Mutating a minibinder against a TraR/DksA family regulator

The target was a TraR/DksA family transcriptional regulator from Gammaproteobacteria.

Target sequence: MTLYEDIKRQLQAKQMELEQRLSRLKRDAVKPTSRDWSEQAQERENDEVVDALGNETLSELIKVQRALTRIDNEEYLFCSHCGQEIAPARLKVMPYTDLCIQCAEQLSG

Starting binder: SLSERAREIVEEYLEDEEGFEEFFEENFGAEEAIEILRELGFEEEAEAVEEAYEEEELTPEDVLEYVMEMVRAYARRLARA

In silico complex, binder last:
Amino acid sequence: MTLYEDIKRQLQAKQMELEQRLSRLKRDAVKPTSRDWSEQAQERENDEVVDALGNETLSELIKVQRALTRIDNEEYLFCSHCGQEIAPARLKVMPYTDLCIQCAEQLSG
Amino acid sequence: SLSERAREIVEEYLEDEEGFEEFFEENFGAEEAIEILRELGFEEEAEAVEEAYEEEELTPEDVLEYVMEMVRAYARRLARA
Repeated sequence: MTLYEDIKRQLQAKQMELEQRLSRLKRDAVKPTSRDWSEQAQERENDEVVDALGNETLSELIKVQRALTRIDNEEYLFCSHCGQEIAPARLKVMPYTDLCIQCAEQLSG
Repeated sequence: SLSERAREIVEEYLEDEEGFEEFFEENFGAEEAIEILRELGFEEEAEAVEEAYEEEELTPEDVLEYVMEMVRAYARRLARA
């Protein structure tokens, strides 16, 4: 199996994991509270914490989805900044990256 | 079992999650971070990172960021066990 196919499989599995995690977080947030009013008040105070965890998970999911889209569009292997090929060794370690090493160094300092 | 160094790094993260990035970046270079990754038991990942770094396809900062995230993942699994 090629490096490209291995990375795609890993990203698809990660996408499923993150989607399941988001689904669980959303269910916990809207899950019927107990009929105890004290528990309802506590769960509303915790909504900000659940939103932060959901935002982190969503941010990672967006990165994974963008990488998969780039694979589907045959753009994954190429730097989005300069168009040069991104080294396979770099993509193996950083599957979300859309920058070759030169551009990554230039943009980060 | 973990090396003494690897255990101390995991404990540092657990004690101060917000300060961990500065701590790690101030104390370790890319080569040391790769060895820490091996000490945590991520041998295949360490080989991939080392290969990419030796080929000049990762910056030192890329290596440090990768290893820090692996430390965080490891520590979170331990905290749930």

The structures were computed rather than measured, so every effect on binding described here is a prediction.

The first variant changed the binder's E to I at position 17, in helix 2, where the glutamate had no steady contact with the target. It ranked better and became the current lead. I17 packed against target A52 and L53, while binder Y13 gained a hydrogen bond to target E56 and binder E18 reached target A52. Binder V49 and A52 lost their contacts, but a hydrophobic side chain probably suited this nonpolar patch well enough to compensate.

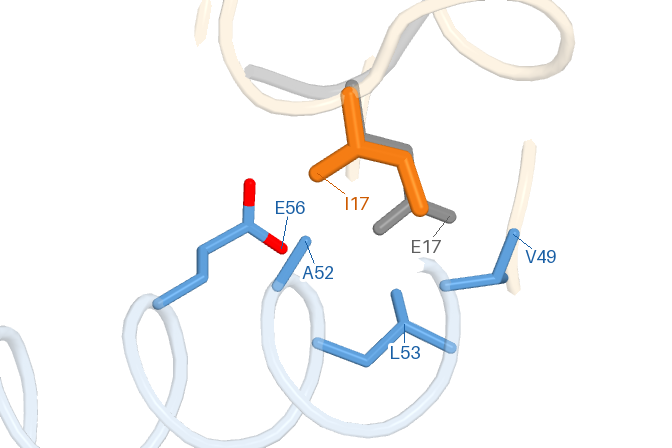
E to I at position 17 near target A52 and L53, with the old binder overlaid on the new pose, the old side chain gray, the new one orange and target residues blue. Each close-up shows one of several predicted models, with close polar atoms joined by dashes; a bond that most other predictions lack is treated as absent in the text.

In helix 5, R to W at position 72 replaced an arginine that formed a salt bridge with target E56. This variant ranked worse than the current lead. Tryptophan still lay against E56 but could not pair with its charge, a likely cause of the drop. Binder Y13 also lost E56, and I17 lost target L53.

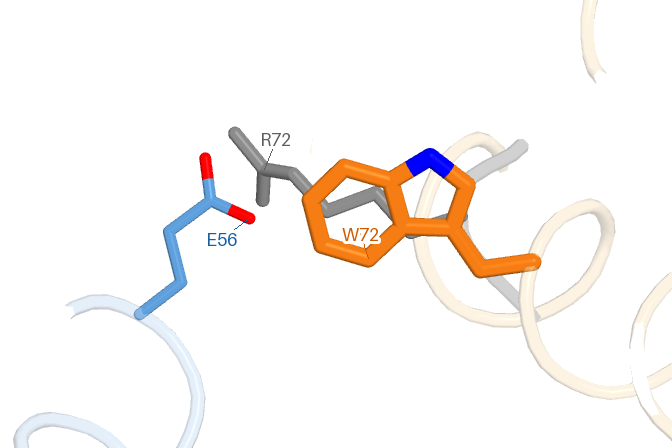
R to W at position 72, beside target E56.

The mutation L to F at position 58 altered a loop residue that rested on target V93 and M94. The variant ranked far worse, and no reliable bound arrangement emerged. Both side chains are hydrophobic, so the larger, rigid ring may simply not have fitted where leucine did.

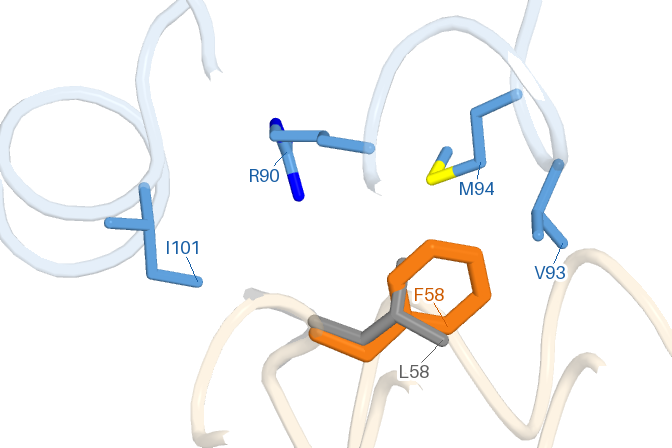
L to F at position 58, with target R90, V93, M94 and I101.

Another variant combined E to K at position 18, E to W at 57, T to V at 59 and R to Q at 72. In the current lead, E18 touched target A52, E57 lay on A87 and R90 with a backbone hydrogen bond to R90, T59 met A104 and E105, and R72 paired with E56. The combination ranked worse. W57 added target A89 and V59 added I101, but K18 lost its contact and Q72 only grazed E56. The missing salt bridge may have contributed, though the mutations could not be judged separately.

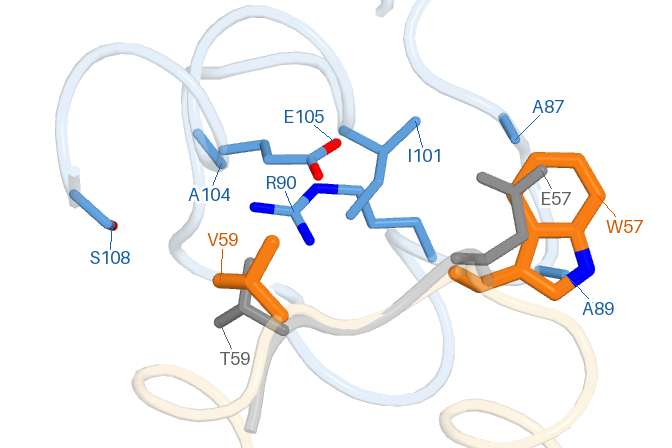
E to W at position 57 and T to V at 59, near target A87, A89, R90, I101, A104 and E105.

Y to H at position 66 changed a helix 5 residue that leaned on target V93. The ranking stayed about the same, and the current lead was kept. Histidine preserved the packing and added a hydrogen bond to the V93 backbone. Binder V49 and A52 regained contact, while T59 lost target A104. The tyrosine thus seemed replaceable, and the extra hydrogen bond brought no evident net gain.

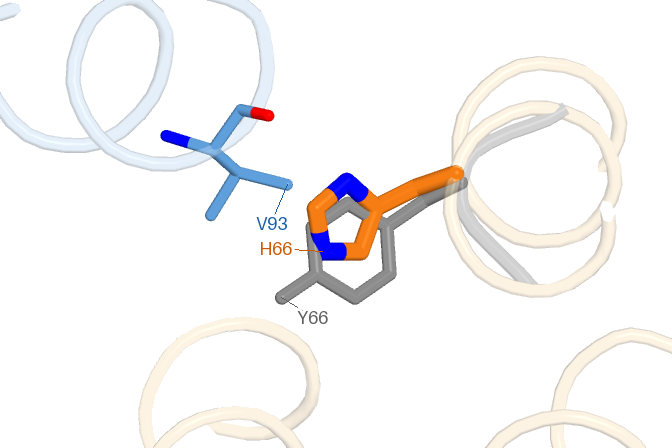
Y to H at position 66, beside target V93.

The next variant carried I to L at position 17, E to K at 61, D to S at 62 and R to K at 76. I17 had packed on target A52 and L53, E61 had brushed S108, D62 had formed a salt bridge with R90 and touched M94, and R76 had lain against the similarly charged R21. It ranked far worse and could not be placed confidently on the target. Removing the charge at 62 was one plausible cause among several.

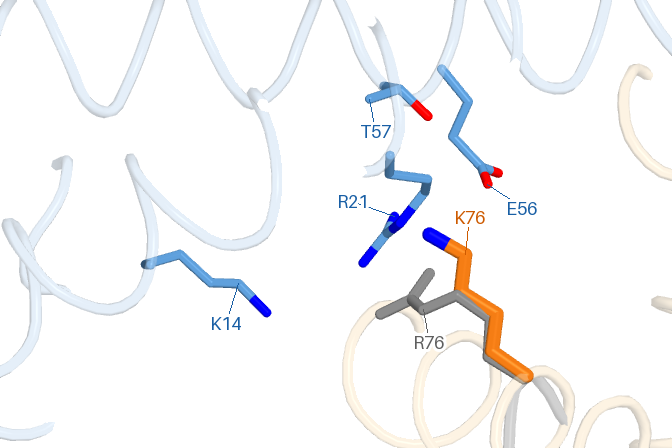
R to K at position 76, overlaid on the earlier pose near target K14, R21, E56 and T57.

E to L at position 55 was tested with T to D at 59, D to P at 62 and R to Q at 72. E55 had scarcely reached target A89, T59 had met A104 and E105, and D62 and R72 had paired with R90 and E56, respectively. Together they ranked far worse, leaving the binding mode uncertain. The set removed salt-bridging residues, put a proline in helix 5 and brought an acid toward target E105, any of which could have hurt.

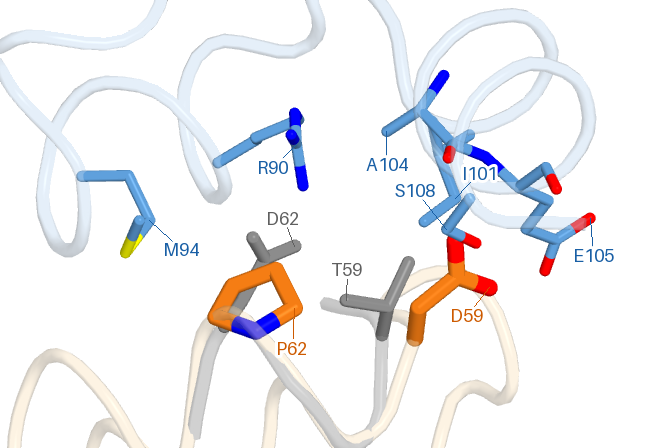
T to D at position 59 and D to P at 62, overlaid on the earlier pose near target R90, M94, A104 and E105.

A single mutation, T to E at position 59, replaced the small loop residue lying against target A104 and E105. It ranked far worse, with no dependable model of the complex. A longer, negatively charged side chain might have been crowded there or repelled by E105.

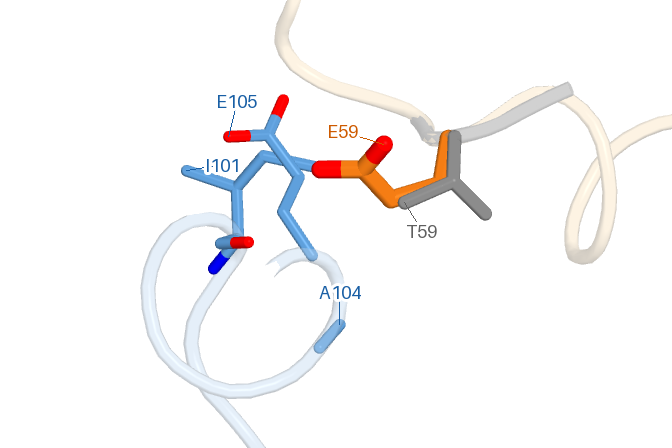
T to E at position 59, overlaid on the earlier pose near target I101, A104 and E105.

The following variant made Y to F at position 13, I to A at 17, E to Y at 56 and E to P at 69. Y13 had hydrogen bonded to target E56, and I17 had covered A52 and L53. The binder's own E56 had only skimmed target I101, and E69 had sat near the like charge of target E60. The result ranked worse. F13, A17 and P69 made no steady contacts, Y56 remained marginal, and binder E18 and R76 lost their partners. The missing hydroxyl, the shortened side chain and the proline in a helix were all possible causes.

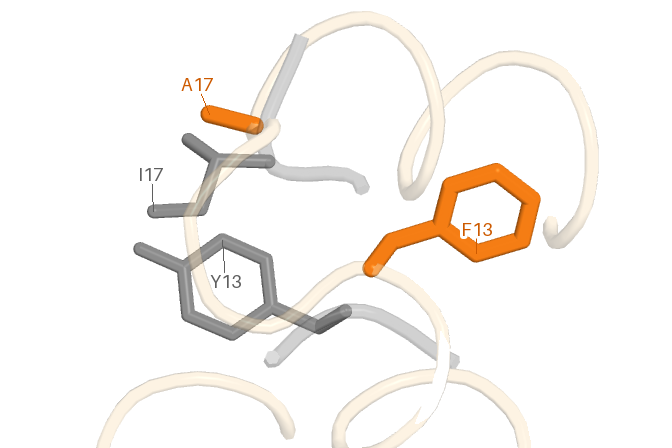
I to A at position 17 and Y to F at 13, with the old binder overlaid on the new pose and no target residue near enough to draw.

E to P at position 57 altered the loop residue that lay on target A87 and R90 and made a backbone hydrogen bond to R90. This variant ranked worse. Proline kept the hydrogen bond and traded A87 for A89, while neighboring L58 shifted from target M94 to R90. Its ring may have constrained the loop enough to unseat the leucine.

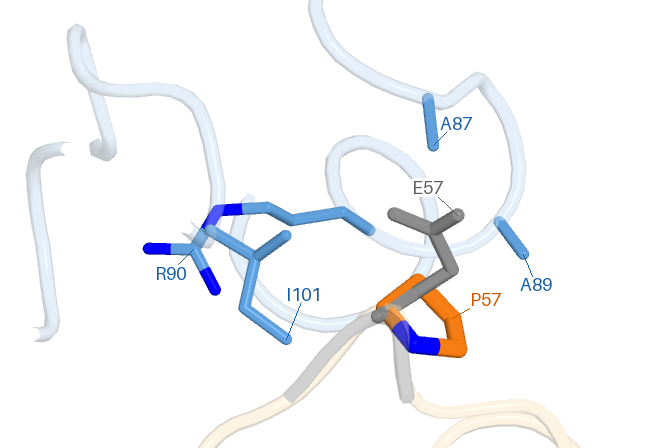
E to P at position 57, with target A87, A89, R90 and I101.

At the same site, E to D at position 57 shortened the side chain that touched target A87 and R90. The variant ranked about level with the current lead, which was retained. Aspartate packed on A89 instead and kept the backbone hydrogen bond to R90, suggesting that the exact side-chain contacts here were not critical.

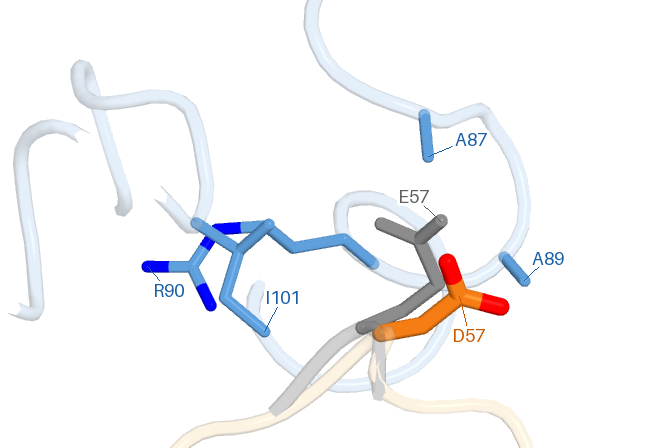
E to D at position 57, with target A87, A89, R90 and I101.

Y to R at position 13 came with E to W at 57, T to K at 59 and R to K at 72. Y13 and R72 had both engaged target E56, E57 had lain on A87 and R90, and T59 on A104 and E105. This variant ranked far worse and had no convincing placement. No single mutation could be blamed, although poor results with both lysine and glutamate at 59 were consistent with limited room there.

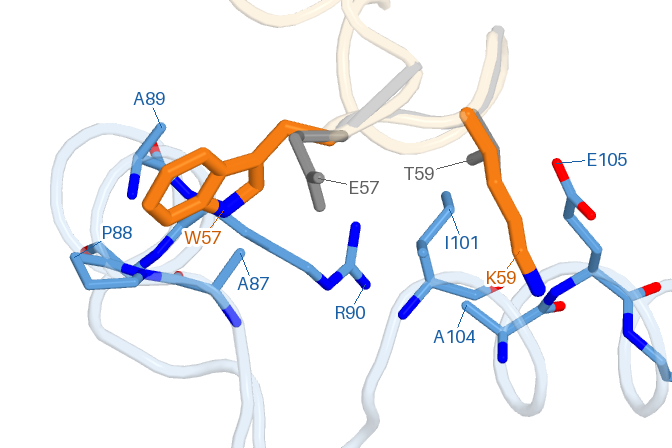
E to W at position 57 and T to K at 59, overlaid on the earlier pose near target A87, A89, R90, A104 and E105.

R to Y at position 72 put an aromatic ring in place of the arginine paired with target E56. It ranked worse. Tyrosine made no steady contact and, as with tryptophan, binder Y13 lost E56 and I17 lost target L53. The repeated pattern suggested that the salt bridge helped seat this whole side of the binder.

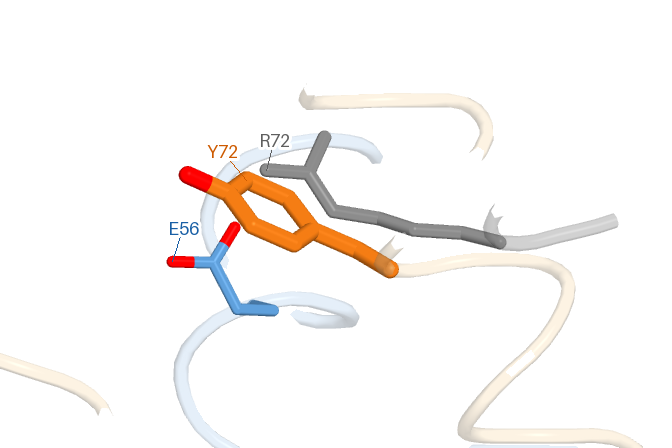
R to Y at position 72, beside target E56.

Within helix 5, E to P at position 65 replaced a glutamate that formed a salt bridge with target K63. The variant ranked far worse. P65 had no steady contact, Y13 lost target E56 and I17 lost target A52, while binder A48, V49 and A52 gained contacts around target A89, K92 and V93. Proline may have distorted the helix and tilted the binder, in addition to removing the charge pair.

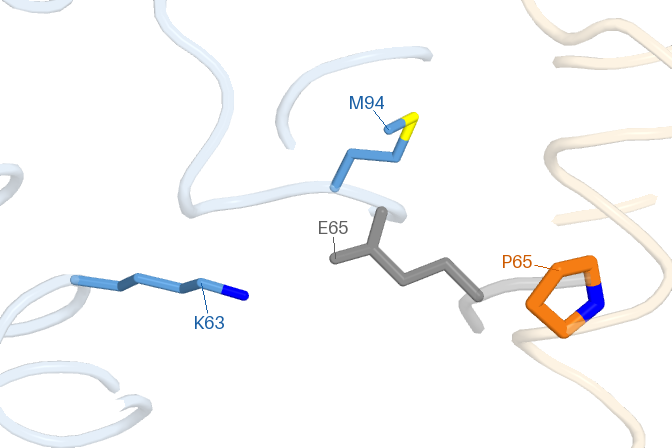
E to P at position 65, with target K63 and M94.

E to K at position 69 reversed a negative charge in helix 5 that sat close to target E60. The variant ranked worse. Lysine hardly reached E60 and formed no salt bridge, and binder E18 lost target A52. Relieving an apparent repulsion did not help, and the contacts did not clearly explain why.

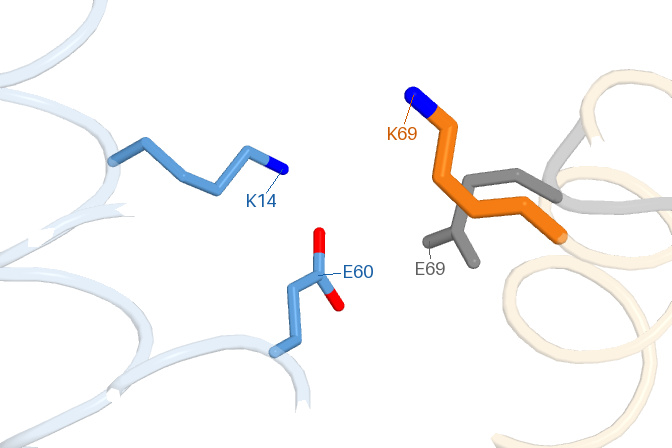
E to K at position 69, with target K14 and E60.

D to W at position 62 replaced the helix 5 aspartate that paired with target R90 and touched M94. It ranked far worse, and the position of the binder became uncertain. Together with the serine and proline variants, this pointed to a need for a small acid here, though tryptophan's bulk could also have caused a clash.

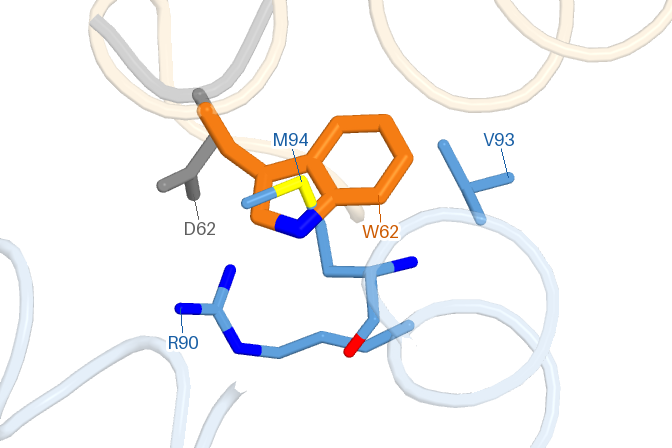
D to W at position 62, overlaid on the earlier pose near target R90, V93 and M94.

In helix 4 of the binder, A to V at position 52 enlarged a residue that only just reached target A89 and V93. This variant ranked better and became the current lead, carrying I17 with it. Valine packed against both residues, probably filling a small nonpolar gap that alanine had left.

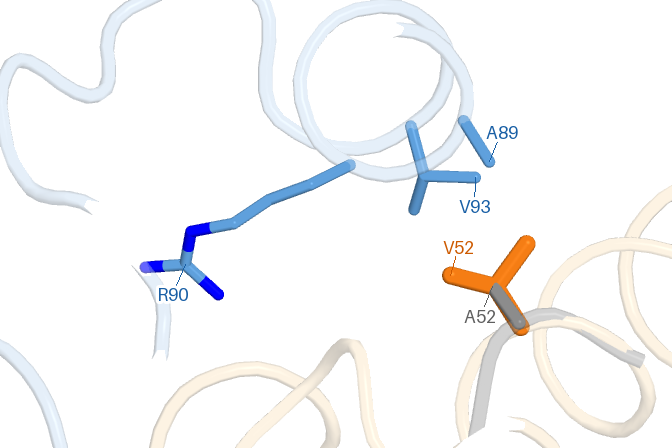
A to V at position 52, with target A89, R90 and V93.

On that background, a variant introduced E to R at position 8, A to F at 48, E to G at 56 and Y to K at 66. E8 had no steady contact, A48 and binder E56 only grazed target V93 and I101, respectively, and Y66 rested on V93. The combination ranked better, and all its mutations were kept. F48 packed on target K92 and V93, K66 lay against V93 and hydrogen bonded to its backbone, and binder E65 gained target M94. R8 and G56 made little or no contact. The added packing was a plausible contributor, but no mutation was isolated, and the similar hydrogen bond from H66 had brought no net gain.

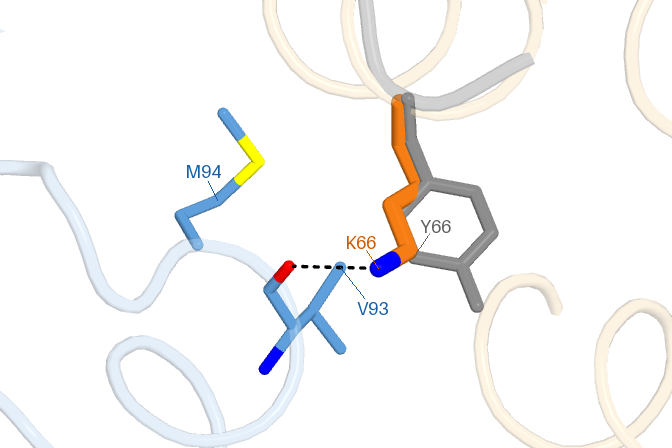
Y to K at position 66, with target V93 and M94.

This last variant was the best overall. It ranked far better than the starting binder, and its interface was predicted with confidence.

Final binder: SLSERARRIVEEYLEDIEGFEEFFEENFGAEEAIEILRELGFEEEAEFVEEVYEEGELTPEDVLEKVMEMVRAYARRLARA

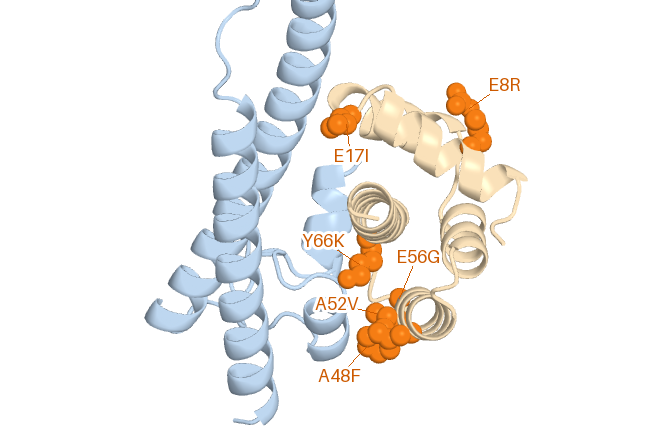
The final complex, with the target pale blue, the binder pale orange and side chains that differ from the start shown as orange spheres.

The predictions favored a binder that covered two nonpolar patches on this target. Target A52 and L53 suited isoleucine at binder position 17. The patch around target A89, V93 and M94 suited valine at 52 and leucine at 58, and it accommodated phenylalanine at 48 and lysine at 66, although those two were tested only in combination. Beside these patches, the models favored aspartate at 62 against target R90 and arginine at 72 against target E56, which also received a hydrogen bond from binder Y13 and, in the final design, a salt bridge from R76. In the loop, either acid served at 57, and a small, neutral threonine suited 59.

The predictions disfavored aromatic rings at 58, 62 and 72, long charged side chains at 59, lysine at 69, and proline at 57 or within helix 5. The gains came in variants that added hydrophobic packing where the binder had made little contact, while preserving the charge pairs with target R90 and E56.